# Side-chain swaps in a nanobody against undecaprenyl-diphosphate synthase

The target was ditrans,polycis-undecaprenyl-diphosphate synthase ((2E,6E)-farnesyl-diphosphate specific) from Pseudomonadota.

Target sequence: MDGNGRWAKARHISRTLGHRKGVESAREIISACQRFNIKVLTLFAFGMENWKRPSKEVRNLFRLFYLVLRKDIARIHQDNIRLRIIGDRTIFAPALINAISDAEAMTAHNTGLVLNIAVNYSGRWDLLQAVRKVCHTHQANAMEITEAAFTEHLCLHALPEPDLFIRTGGVQRISNFMLWELAYTEFFFTPTLWPDFTSDELAGALASYAKCERRFGLTGDQLG

Starting nanobody, numbered sequentially along the chain: QVQLVESGGGLVQAGDSLRLSCAASGLTLSTYYMGWFRQAPGREREFVASIRWSTGTTYGTDSVKGRFAISRDNAKNTMYLQMNSLKPEDTAVYYCAAWRVKDDYGIVDYWGQGTQVTVSS

All structures and binding outcomes here were computed, and none was measured experimentally.

## Trial 1: I107L

The I107L variant was predicted to be a weaker binder than the starting nanobody. Ile107, in the binder's CDR3, had rested against the target's Trp51 and Phe62, whereas the leucine version could not be placed reliably. The two side chains are equally large and both hydrophobic, so this aromatic patch may be sensitive to where the chain branches. The starting sequence remained the working design.

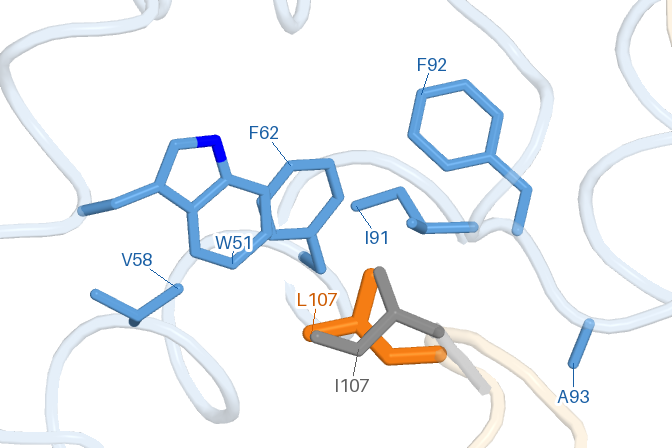
I107L near target Trp51, Phe62 and Ile91, with the old side chain gray, the new one orange and target residues blue. Throughout, dashed lines are the polar contacts of just the one model drawn; the discussion ignores those that don't recur across predictions.

## Trial 2: G106S

Binding was modelled for G106S, and the swap helped. Serine preserved the backbone hydrogen bond that this CDR3 glycine had made with target Ala93, and neighbouring binder Ile107 gained contact with target Ile91. Serine is less flexible than glycine, so it may have steadied the loop. G106S entered the working design.

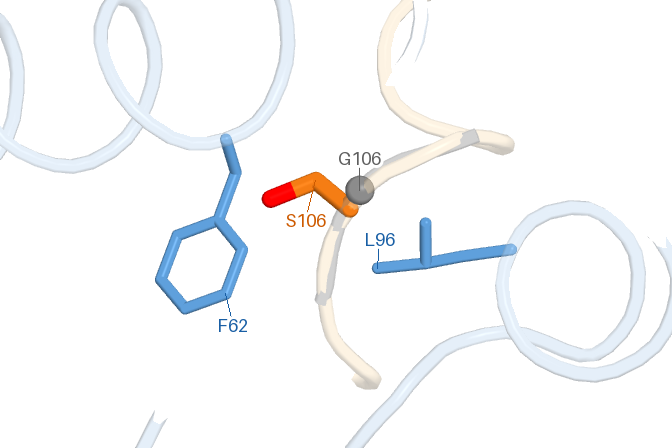
G106S with target Phe62 and Leu96.

## Trial 3: D104N

The predicted outcome of D104N was a more stable complex. In CDR3, Asp104 had only grazed target Ala93, Ala95 and Leu96, and asparagine brushed those residues plus Pro94. Binder framework residue Arg45 also gained a hydrogen bond to the backbone of target Thr90. A neutral amide probably cost less than a charged carboxylate beside this nonpolar stretch. The swap was kept.

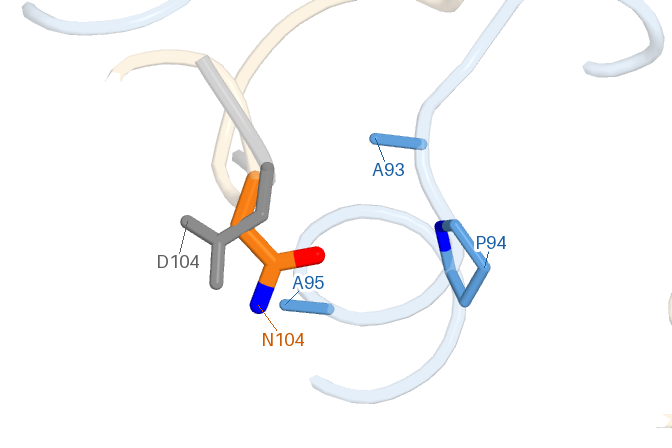
D104N beside target Ala93, Pro94 and Ala95.

## Trial 4: Y105M

The Y105M variant was computed to bind more strongly than the working design. The CDR3 tyrosine had lain against target Tyr66 and Ala95, while methionine lay against Tyr66 and Arg63. Binder Asn104 gained a backbone hydrogen bond with target Ala95, although the bond from binder Arg45 to target Thr90 disappeared. A slimmer, more flexible side chain may have let the adjacent backbone settle onto the target. Met105 was carried forward.

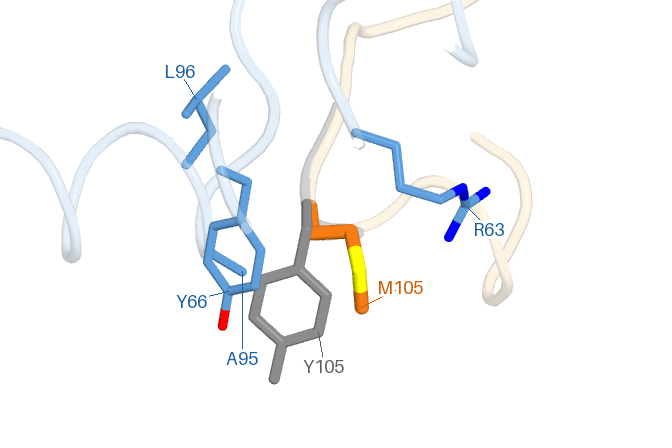
Y105M among target Arg63, Tyr66, Ala95 and Leu96.

## Trial 5: Y59E

When Y59E was evaluated, it neither helped nor hurt predicted binding. The binder's Tyr59, in CDR2, had no consistent contact with the target, and glutamate only just reached target Asn98. The position seemed too peripheral for the added charge to matter, and the tyrosine stayed.

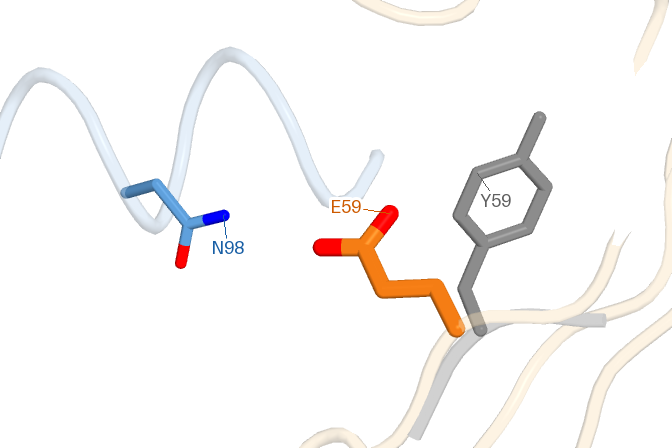
The binder's Y59E swap with target Asn98.

## Trial 6: D109N

D109N left the modelled stability of the complex about unchanged. Asp109 in CDR3 had formed a salt bridge with target Arg59, which asparagine merely brushed. That bridge apparently contributed little net stability, as can happen when water competes for both charges. The working design kept Asp109.

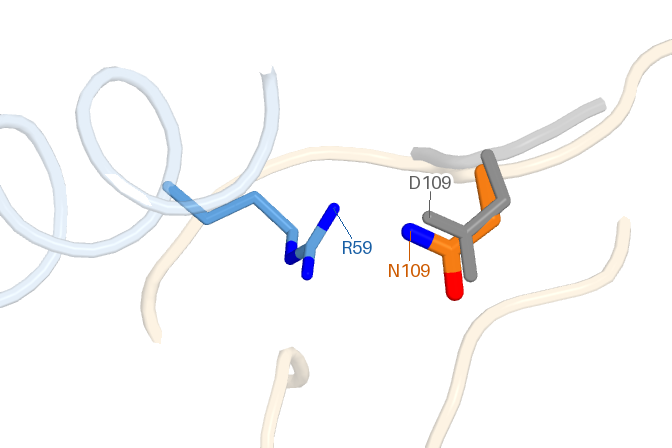
D109N next to target Arg59.

## Trial 7: R100G and M105F

The variant with R100G and M105F, both in CDR3, was a weaker predicted binder than the working design. Binder Arg100 had held a positive charge near target Arg59, and glycine made no lasting contact. Phenylalanine at 105 leaned on target Tyr66 and Ala95, as tyrosine had, giving up methionine's contact with Arg63.

Binder Asn104 lost its backbone bond to target Ala95, while binder Arg45 regained its bond to Thr90 and binder Ile107 reached target Phe92. The aromatic ring or a loop loosened by glycine could have outweighed the relief of repulsion, but the effects could not be separated. Neither swap was kept.

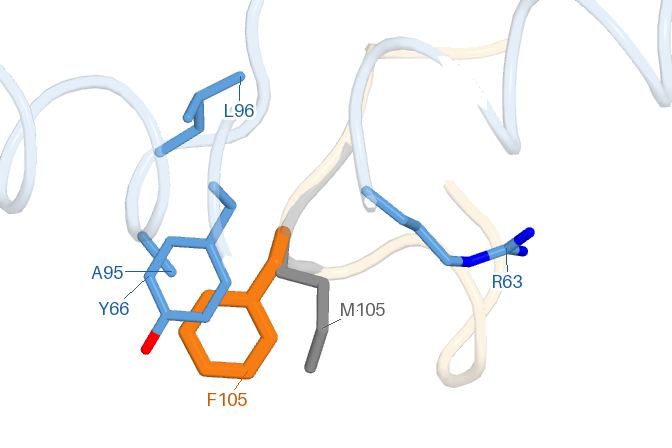
M105F with target Arg63, Tyr66, Ala95 and Leu96.

## Trial 8: V108P

Binding was computed for V108P, which hurt it badly. Val108 in CDR3 had been hydrogen bonded, backbone to backbone, with target Ile91, and the proline variant had no dependable bound position. Proline lacks an amide hydrogen and restricts the chain's shape, either of which could have broken that pairing. Valine was retained.

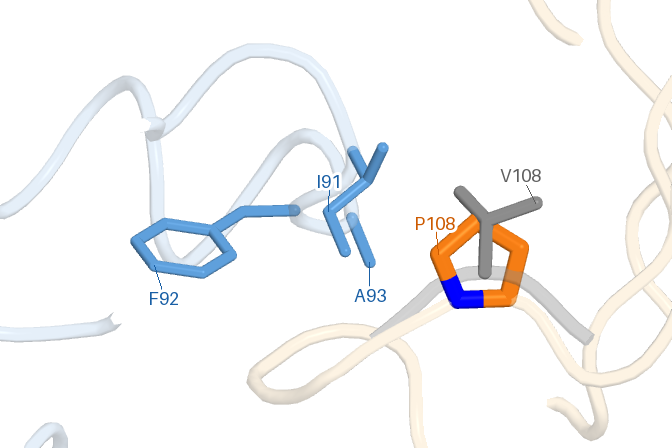
V108P beside target Ile91, Phe92 and Ala93.

## Trial 9: D103L

The outcome of D103L was a large predicted destabilization of the complex. Asp103 in CDR3 had formed salt bridges with target Arg59 and Arg63. With leucine there, the nanobody's placement became uncertain. A hydrocarbon side chain cannot balance those positive charges, which likely explained the loss. Asp103 stayed, and it appeared to matter much more than Asp109.

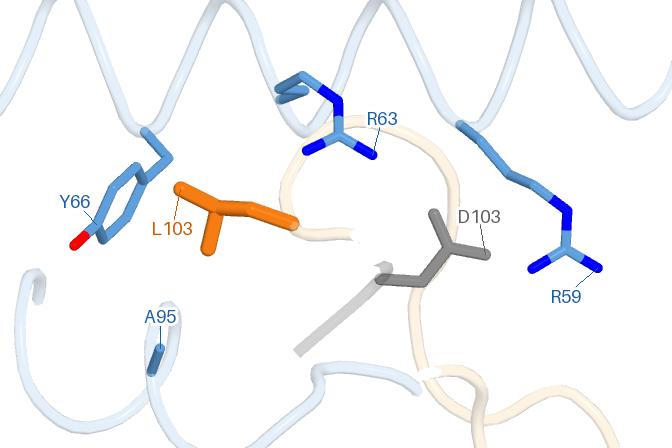
D103L laid onto the earlier design's pose, near target Arg59, Arg63, Tyr66 and Ala95.

## Trial 10: N104L

The N104L variant was expected to bind far more weakly than the working design. Binder Asn104 had made a backbone hydrogen bond with target Ala95, and no trustworthy arrangement emerged for leucine. Leucine has the same backbone groups, so that contact alone did not explain the result. Asparagine may have supported a turn that leucine adopts poorly. The swap was dropped.

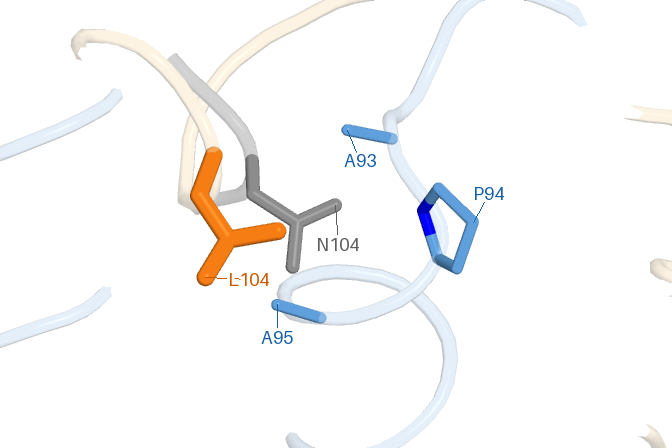
N104L with target Ala93, Pro94 and Ala95.

## Trial 11: W99Y and M105Y

Evaluated together, W99Y and M105Y greatly hurt predicted binding. At CDR3 position 99, tyrosine still sat against target Pro94, as tryptophan had. Tyrosine at 105 kept contact with target Tyr66 but traded Arg63 for Ala95.

M105Y undid the favorable swap of trial 4, so it probably accounted for part of the loss. The smaller ring at 99 may also have covered the proline less well, though it was never tried alone. Both swaps were discarded.

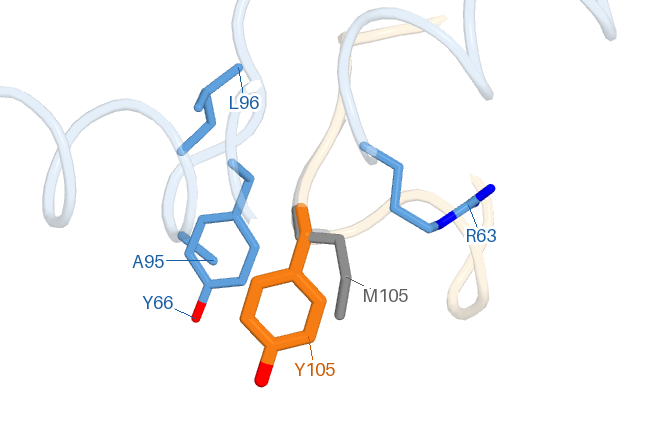
M105Y among target Arg63, Tyr66, Ala95 and Leu96.

## Trial 12: D103G and D109H

Combining D103G with D109H strongly destabilized the modelled complex. Binder Asp103 had paired with target Arg59 and Arg63, and Asp109 with Arg59. Without these acids, the nanobody could not be positioned with confidence. Trials 6 and 9 made position 103 the likelier cause, although histidine at 109 could have added its own penalty. The working design was unchanged.

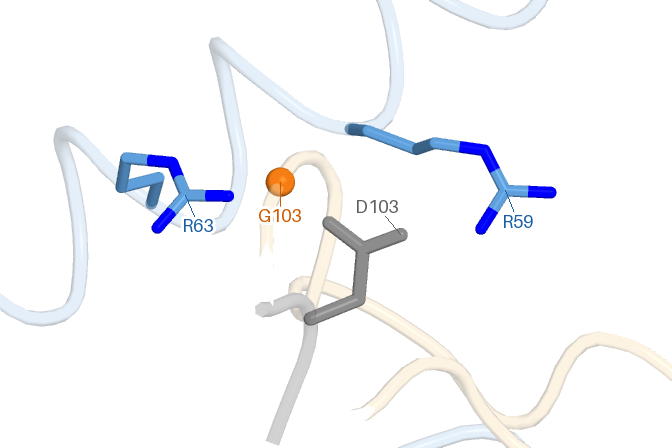
D103G laid onto the earlier design's pose, with target Arg59 and Arg63.

## Trial 13: V108Y

The V108Y variant was a far weaker binder than the working design in the prediction. Binder Val108 had paired with the backbone of target Ile91, but the tyrosine variant gave no reliable complex. Unlike proline, tyrosine keeps its amide hydrogen, so having that group was not enough. Both results suggested a need for a compact side chain that leaves the backbone pairing undisturbed. Valine again stayed.

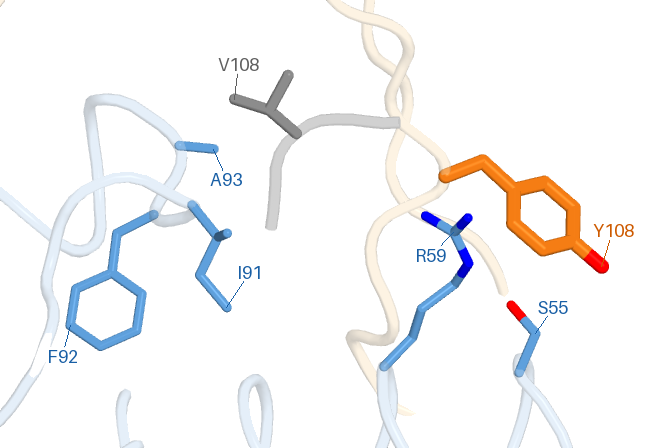
V108Y laid onto the earlier design's pose, near target Ser55, Arg59, Ile91, Phe92 and Ala93.

## Trial 14: M105Y and S106L

Binding was modelled for M105Y with S106L, and the pair hurt it severely. In the working design, Ser106 had hydrogen bonded to the backbones of target Arg59 and Ala93. Leucine kept the Ala93 bond but replaced the other with packing against target Arg59, Phe62 and Arg63.

Tyrosine at 105 again touched target Tyr66 and Ala95 in place of Tyr66 and Arg63, and binder Asn104 lost its backbone bond to Ala95. The added bulk seemed a poor exchange for the hydrogen bonds, though leucine's own share was not isolated. Neither swap was adopted.

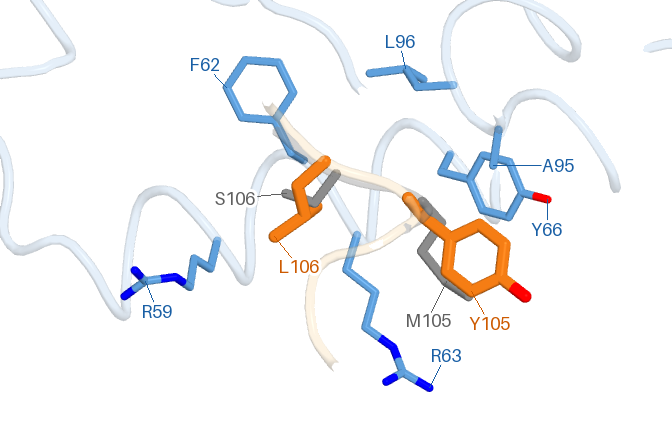
S106L and M105Y with target Arg59, Phe62, Arg63, Tyr66, Ala95 and Leu96.

## Trial 15: R100L and D109E

The computed outcome of R100L with D109E was a more stable complex. Leucine at 100 made no persistent target contact, but it removed the positive charge near target Arg59. Glutamate at 109 preserved the salt bridge to that arginine. Binder Asp103 also gained packing against Arg59, and binder Val108 against target Ala93.

Reduced repulsion, the longer reach of glutamate, or both could have been responsible. Removing Arg100 had not been enough in trial 7, so the replacement or its partner swap evidently mattered. Both swaps were kept.

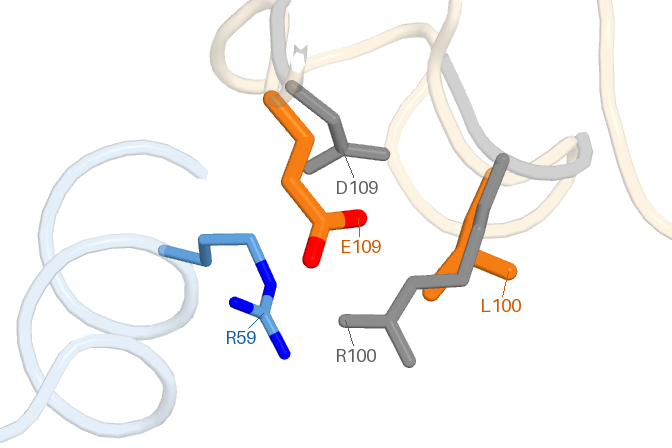
D109E and R100L with target Arg59.

## The design with R100L, D104N, Y105M, G106S and D109E

The best design overall came from trial 15, and all its changes lay in CDR3. It was predicted to bind far better than the starting nanobody, with a confidently modelled interface.

Final sequence: QVQLVESGGGLVQAGDSLRLSCAASGLTLSTYYMGWFRQAPGREREFVASIRWSTGTTYGTDSVKGRFAISRDNAKNTMYLQMNSLKPEDTAVYYCAAWLVKDNMSIVEYWGQGTQVTVSS

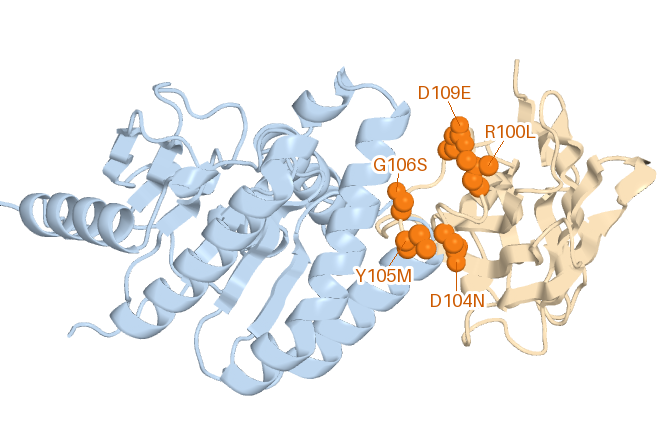
The whole final complex, with the target pale blue, the binder pale orange and the side chains that differ from the start as orange spheres.

## What this target wants from a binder

The predictions favored a CDR3 whose backbone paired with the target's, joining binder positions 104, 106 and 108 to target Ala95, Ala93 and Ile91 respectively. Side chains mattered even at these backbone contacts, with asparagine preferred at 104, serine at 106 and valine at 108.

Between them, flexible Met105 suited target Arg63 and Tyr66, while branched Ile107 fitted against Trp51, Arg59, Phe62 and Ile91. Binder Trp99 and framework Phe47 covered target Pro94. Framework Arg45 bonded to target Thr90 and framework Glu44 formed a salt bridge with target Lys133, although no swap tested the framework.

Around target Arg59 and Arg63, the predictions favored negative charge, above all Asp103. Glutamate at 109 and uncharged leucine at 100 helped as a pair. The swaps to avoid were leucine at 103, 104 or 107, proline or tyrosine at 108, and tyrosine at 105. Combinations containing Tyr99, Gly100, Gly103, Phe105, Leu106 or His109 also lowered predicted binding, but none of those residues was tested alone.